The site on RPB4, a subunit of RNA polymerase II, poses a problem of mixed chemistry. Its largely helical surface sets leucine, isoleucine and methionine side chains among arginines and glutamates, so a binder has to cover oily patches while accommodating charges of both signs.

Target sequence: VLTEQEEDSSQLQFPQEFESAETLLNSEVHMLLEHRKSQNENADDEQELSEVFMKTLNYTQRFSRFKNRETITSVRGLLLQKDLHKFELASLANLCPETAEEAKALVPSLEGRFEDEDLQQVLEDIQTKRSFQ

Starting nanobody: QVQLVESGGGLVQPGGSLRLSCAASRSIFFVFNMGWYRQAPGKERESVASHYLFYPDKYADSVKGRFTISRDNAKNTVYLQMNSLKPEDTAVYYCTTRLLFGSERSWGQGTQVTVSS

Residues are numbered sequentially along each chain, with no antibody scheme. Every structure and binding effect here comes from computation rather than experiment.

At the start, the nanobody's CDR1 lays Phe30 against target Met31 and His35. In CDR2, the Leu53 backbone hydrogen-bonds to target Arg69, and Phe54, Tyr55 and Pro56 rest on the helices. All changes are in the binder, and the baseline is the best design so far.

## Round 1: Phe30Gln

Phe30, in CDR1, covers target Met31 and His35. With glutamine there, predicted binding is essentially unchanged, and the baseline stays. Gln30 only grazes target Arg36, but the pose shifts: binder Phe29 reaches target Met31 and Leu32, and binder Phe32 meets Glu22. These neighbours may compensate for the missing ring.

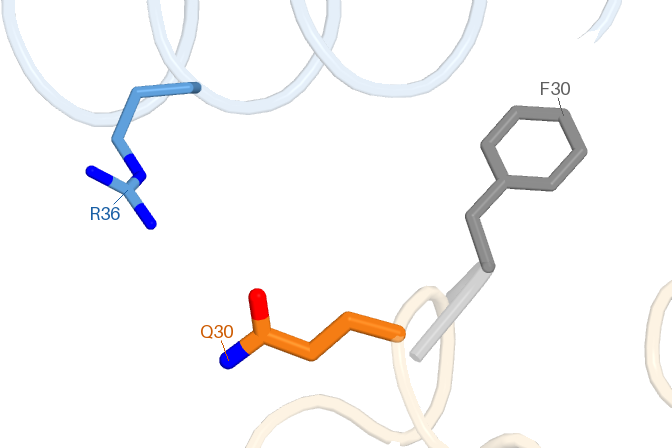
Phe30Gln near target Arg36, with the old binder overlaid on the new pose, the old side chain gray, the new one orange and the target blue. Dashes in these pictures mark polar contacts in a single prediction; the text goes by what most predictions agree on, which may be fewer bonds.

## Round 2: Pro56Glu

Pro56, in CDR2, lies against target Thr73 and Gly77. The variant ranks lower and is dropped. No reliable pose emerges. Glycine lets a helix be approached closely, which plausibly suits a compact, rigid proline better than a long, charged side chain.

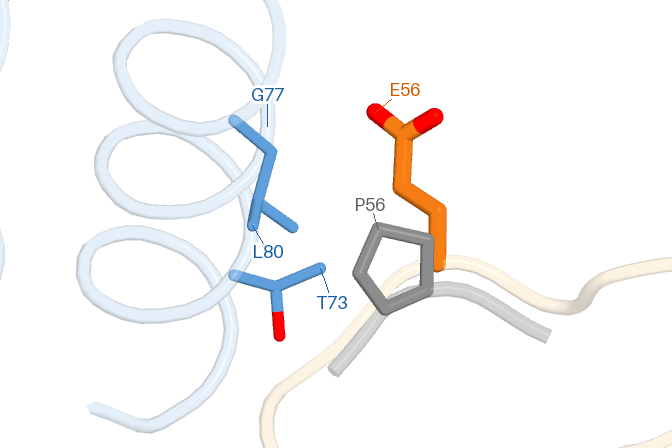
Pro56Glu beside target Thr73, Gly77 and Leu80.

## Round 3: Tyr55Arg + Leu99Glu

Tyr55, in CDR2, hydrogen-bonds to target Arg76 and leans on it and Leu80. Leu99, in CDR3, has no lasting contact. Predicted affinity increases, and the pair enters the baseline.

In a shifted pose, Arg55 forms a salt bridge with target Glu22 and keeps Leu80, though it sits near the like charge of Arg76. Glu99 makes no stable contact, while binder Leu100 gains target Leu32 and binder Phe32 gains Glu22. The salt bridge is a plausible contributor, but the two changes cannot be separated.

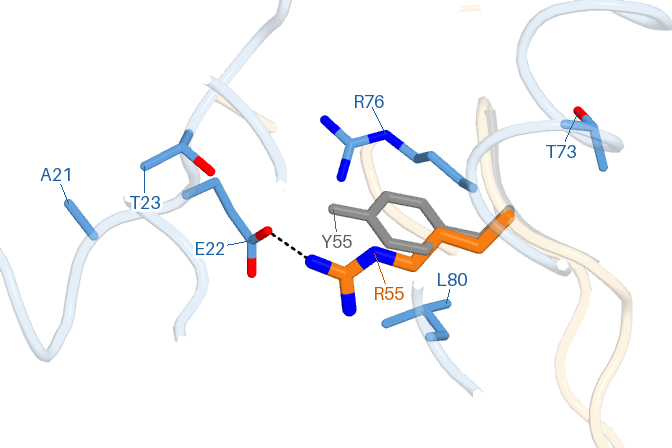
Tyr55Arg among target Glu22, Arg76 and Leu80.

## Round 4: Val31Asp + Phe101Leu

Neither Val31 in CDR1 nor Phe101 in CDR3 touches the target consistently. Predicted binding is improved, and both changes are carried forward.

Leu101 settles onto target Leu32 and Arg36, and Asp31 brushes His35 and Gln39. Binder Glu99 now forms a salt bridge with Arg36, Leu53 rests on Arg69, and Arg55 lies along Arg76. Binder Phe30 loses target Leu32, and Phe32 loses Glu22. Leucine may fit where the ring could not, although Asp31 may share the credit.

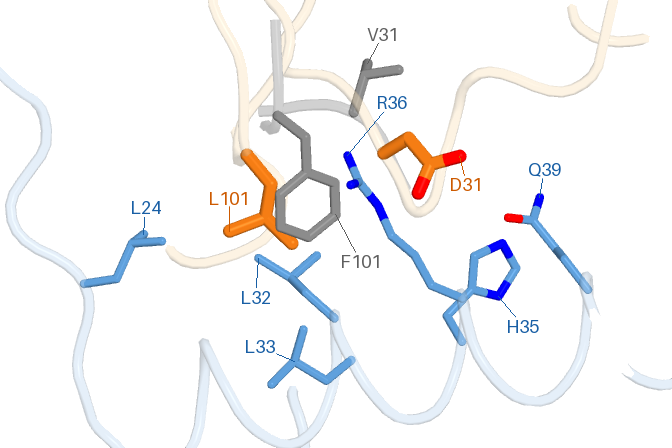
Phe101Leu + Val31Asp near target Leu32, His35, Arg36 and Gln39, with the old binder overlaid on the new pose.

## Round 5: Phe30Tyr

This adds a hydroxyl to the ring touching target Met31 and His35. The design ranks about level with the baseline, which stands. Tyr30 keeps only His35, suggesting that the Met31 contact matters little from this position.

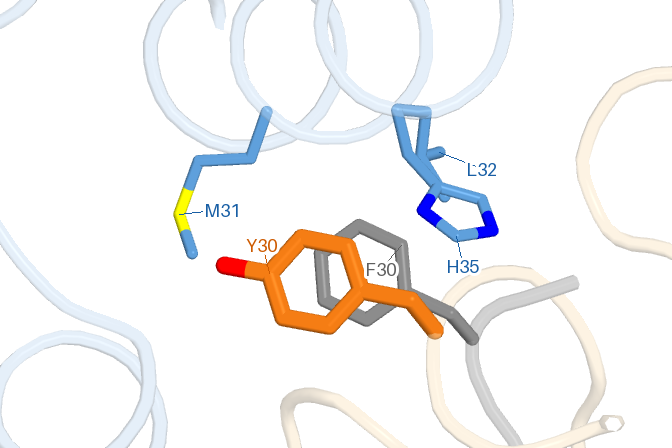
Phe30Tyr beside target Met31, Leu32 and His35.

## Round 6: Phe30Tyr + Leu101Tyr

The same change at Phe30 is paired with replacing Leu101, which sits on target Leu32 and Arg36. Predicted affinity decreases, so neither is kept.

Tyr30 touches target Leu32 and His35 and hydrogen-bonds to His35, Gln39 and the Arg36 backbone. Yet Tyr101 finds no stable contact, and binder Glu99 loses its salt bridge. Since Phe30Tyr alone is neutral, Tyr101 is the likelier cause; like the original phenylalanine, it may be too bulky.

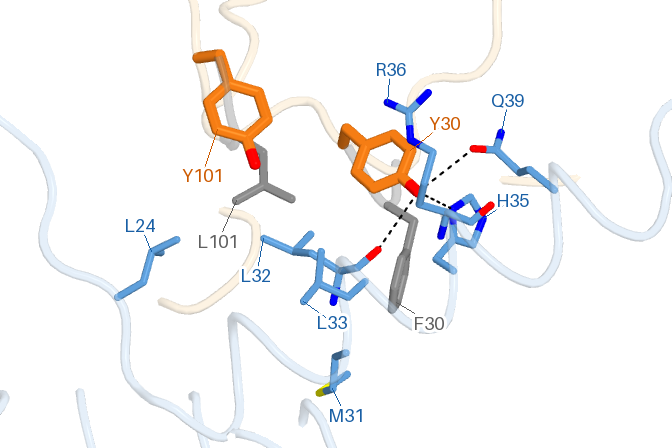
Phe30Tyr + Leu101Tyr near target Leu32, His35, Arg36 and Gln39.

## Round 7: Phe54Lys + Leu101Val

Phe54 nestles among target Glu28, Met31, Leu32, Arg69 and Ile72, while Leu101 covers Leu32 and Arg36. Predicted binding is sharply reduced, and the pair is discarded. The complex has no dependable pose. Lysine would bring charge into a partly oily hollow beside Arg69, and valine has less reach than leucine; either could be responsible.

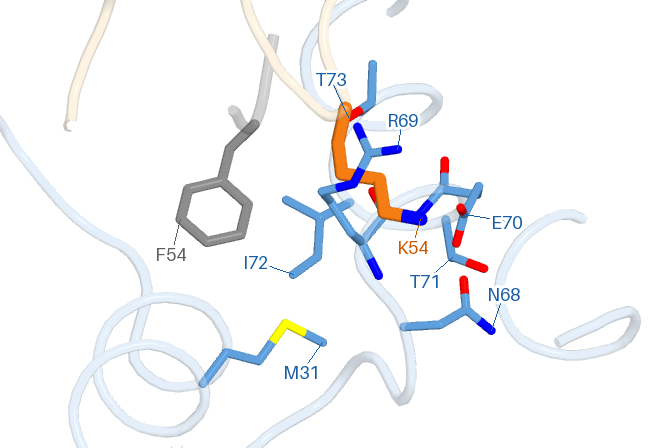
Phe54Lys near target Met31, Arg69 and Ile72, with the variant overlaid on the earlier pose.

## Round 8: Pro56Leu + Leu100Thr

Pro56 meets target Thr73 and Gly77, and Leu100, in CDR3, meets Leu32. This variant ranks far lower and is set aside. Its placement is uncertain. Leucine may crowd the helix, while threonine offers target Leu32 less nonpolar surface.

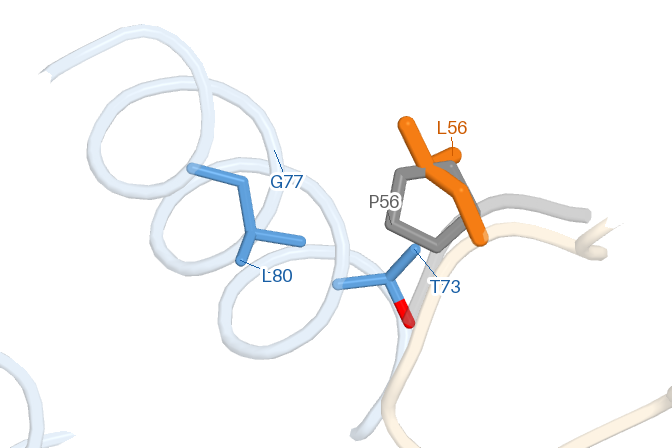
Pro56Leu beside target Thr73, Gly77 and Leu80.

## Round 9: Phe29Val

In the baseline, Phe29 of CDR1 rests on target Arg69. Predicted affinity decreases steeply with valine, so phenylalanine stays. Val29 makes no lasting contact. Binder Leu53 also loses its packing on Arg69, Arg55 loses Leu80, and Glu99 loses Arg36, despite gains by Phe30 and Phe32. Such scattered losses suggest that the ring helps position the loops.

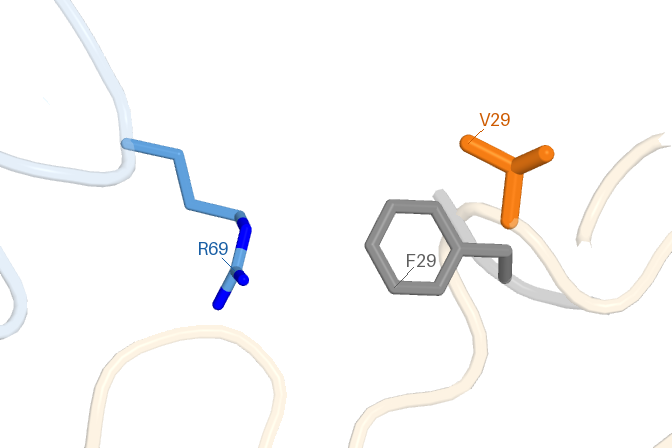
Phe29Val near target Arg69.

## Round 10: Phe30Tyr + Pro56Glu

Two earlier changes are combined, at Phe30 on target Met31 and His35 and at Pro56 on Thr73 and Gly77. Predicted binding is greatly reduced, and the baseline holds. No convincing pose is found. The single changes in rounds 2 and 5 point to Pro56Glu as the probable cause.

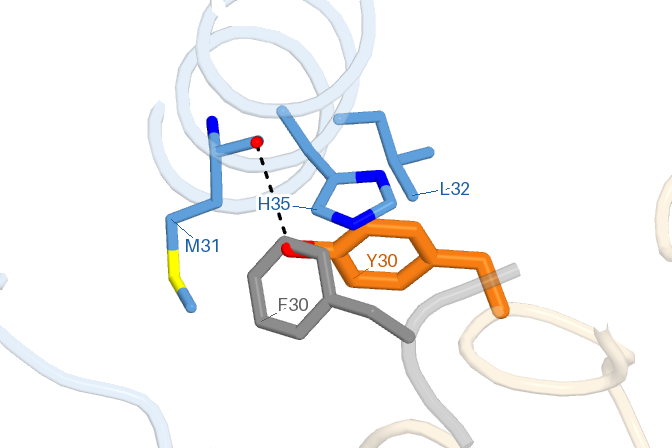
Phe30Tyr beside target Met31, Leu32 and His35.

## Round 11: Phe54Val + Arg55Ala

Phe54 fills the hollow around target Met31 and Ile72; Arg55 pairs with Glu22 and touches Arg76 and Leu80. Shortening both gives a design that ranks much lower and is not kept. It cannot be placed reliably, presumably because ring packing and a salt bridge disappear together.

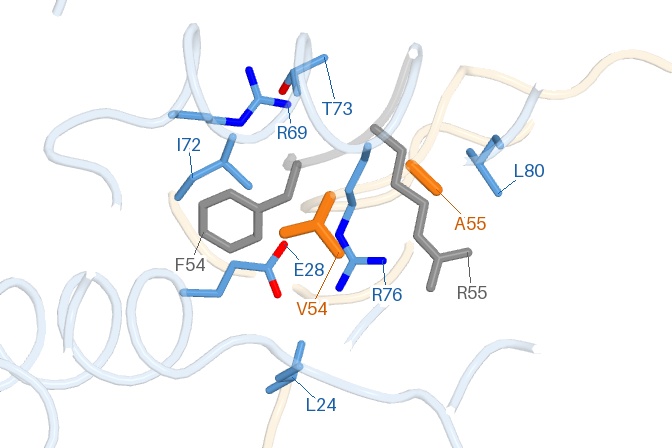
Phe54Val + Arg55Ala near target Glu28, Arg69, Ile72 and Arg76.

## Round 12: Asn33Phe + Phe54Leu

Asn33, in CDR1, just reaches target Glu22, and Phe54 occupies its hollow. Predicted affinity decreases markedly, leaving the baseline in place. Again the pose is unresolved. Hydrophobicity alone may not replace the flat ring at 54, though the added bulk at 33 could also explain the result.

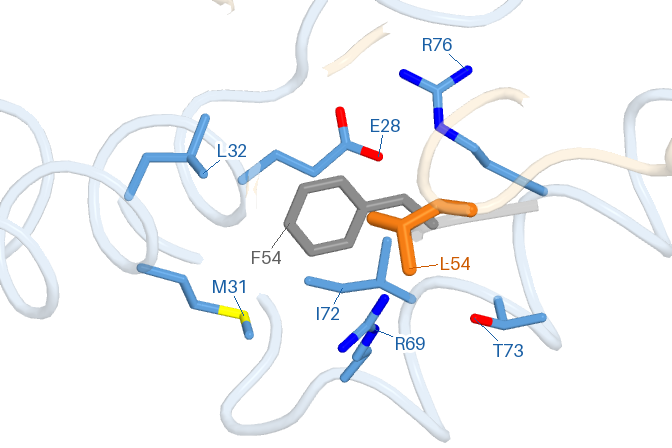
Phe54Leu among target Glu28, Met31, Leu32, Arg69 and Ile72.

## Round 13: Phe30Lys

Lysine replaces the ring lying on target Met31 and His35. Predicted binding is improved, and Lys30 joins the baseline. It rests on His35, as binder Asp31 now does too. A flexible side chain may let its neighbour approach, but glutamine brought no gain on an earlier baseline, and the contacts do not fully explain the difference.

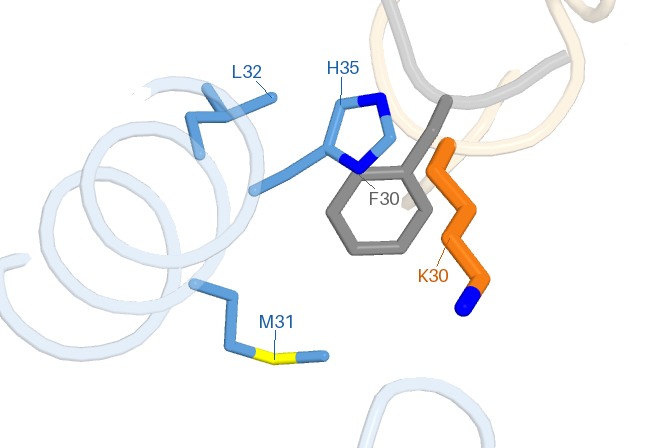
Phe30Lys beside target Met31, Leu32 and His35.

## Round 14: Arg26His + Leu101Asn

Binder Arg26 skims target Gln39, and Leu101 now covers Leu32, Leu33 and Arg36. The result ranks far below the baseline and is dropped. Neither new residue holds a contact, and binder Lys30 and Asp31 leave His35, which Phe29 takes up. Polar asparagine seems a poor partner for two leucines, although its effect is not isolated.

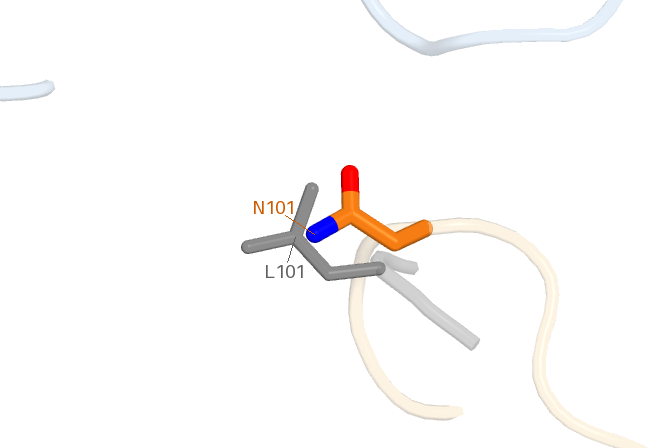
Leu101Asn, with the old binder overlaid on the new pose and no target residue close enough to draw.

## Round 15: Lys30Tyr + Leu53Tyr

Lys30 touches target His35; Leu53 rests on Arg69 and hydrogen-bonds to it through the backbone. Predicted binding is strongly reduced, and both changes are discarded. The tyrosines preserve those contacts, while binder Asp31 trades His35 for a salt bridge with Arg36. Giving up Lys30 probably costs something, but the contacts do not account for so large a drop.

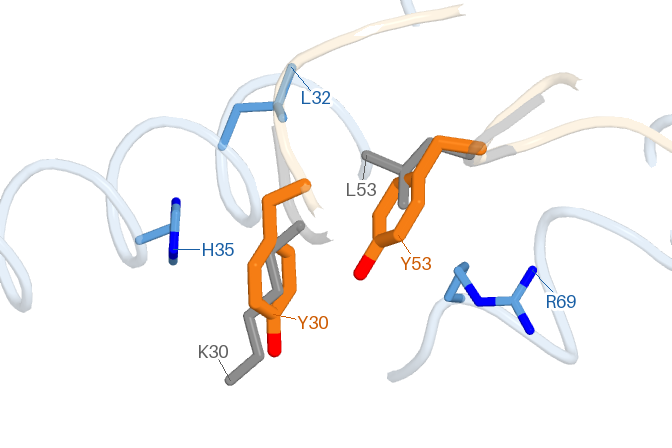
Leu53Tyr + Lys30Tyr near target Leu32, His35 and Arg69.

## Round 16: Arg55Ile + Pro56Leu

Arg55 pairs with target Glu22 and lies along Arg76, while Pro56 sits on Thr73 and Gly77. Predicted affinity decreases substantially, and the baseline is retained. No trustworthy pose results. Isoleucine cannot form the salt bridge, and leucine may again fit poorly against the helix.

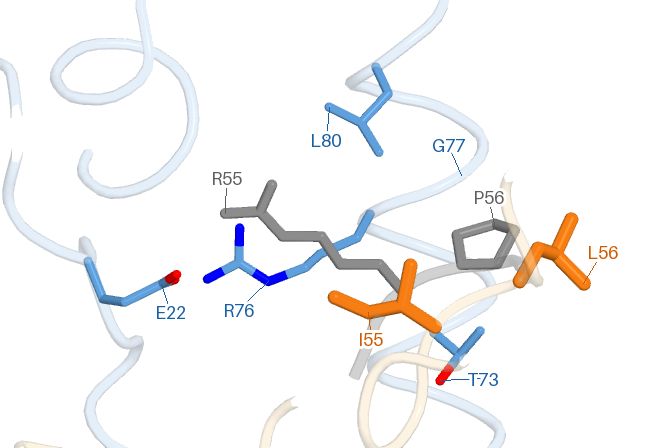
Arg55Ile + Pro56Leu near target Glu22, Thr73, Arg76 and Gly77, with the variant overlaid on the earlier pose.

## Round 17: Lys58Asn

Lys58, in CDR2, has no persistent target contact. Predicted binding is about unchanged, and lysine stays. Asn58 is equally detached, consistent with a position outside the interface.

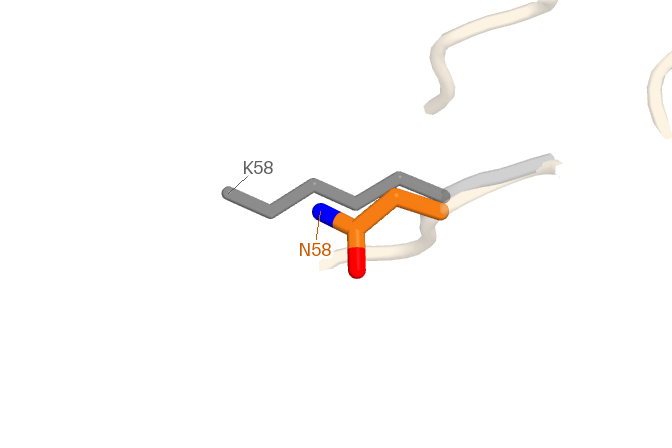
Lys58Asn, with no target residue close enough to draw.

## What the predictions favor

The best design comes from round 13 and carries Phe30Lys + Val31Asp + Tyr55Arg + Leu99Glu + Phe101Leu. It ranks far higher than the start, with moderate confidence in its modelled interface.

Final nanobody: QVQLVESGGGLVQPGGSLRLSCAASRSIFKDFNMGWYRQAPGKERESVASHYLFRPDKYADSVKGRFTISRDNAKNTVYLQMNSLKPEDTAVYYCTTRELLGSERSWGQGTQVTVSS

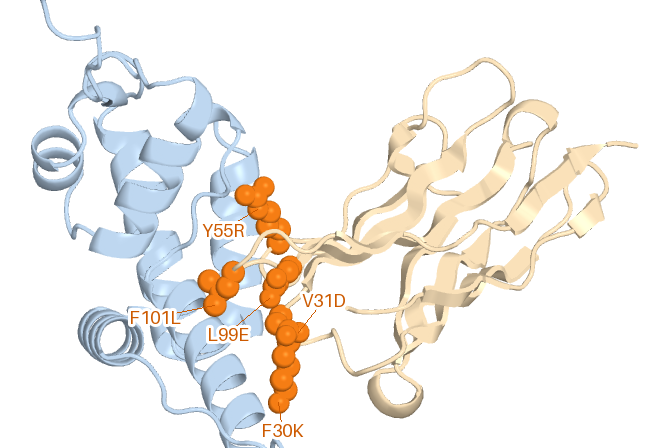
The final complex, with the target pale blue, the binder pale orange and side chains that differ from the start as orange spheres.

In CDR2, the predictions favor an aromatic ring at 54 for the hollow around target Met31 and Ile72, compact proline at 56 against Thr73 and Gly77, and Leu53 along Arg69. CDR3 leucines at 100 and 101 cover target Leu32, with Leu101 extending to Leu33 and Arg36.

Complementary charges accompany this packing: binder Arg55 pairs with target Glu22, and binder Glu99 with target Arg36. Two like-charge approaches remain, binder Arg55 near target Arg76 and framework Arg71 near target Arg69. In CDR1, the predictions favor a large ring at 29, and Lys30 with Asp31 against target His35.

They argue against shrinking Phe29 or putting glutamate at 56. With less certainty, since these changes come in pairs, they also discourage leucine at 56, losing the ring at 54, uncharged aliphatic residues at 55, and aromatic, polar or shorter side chains at 101.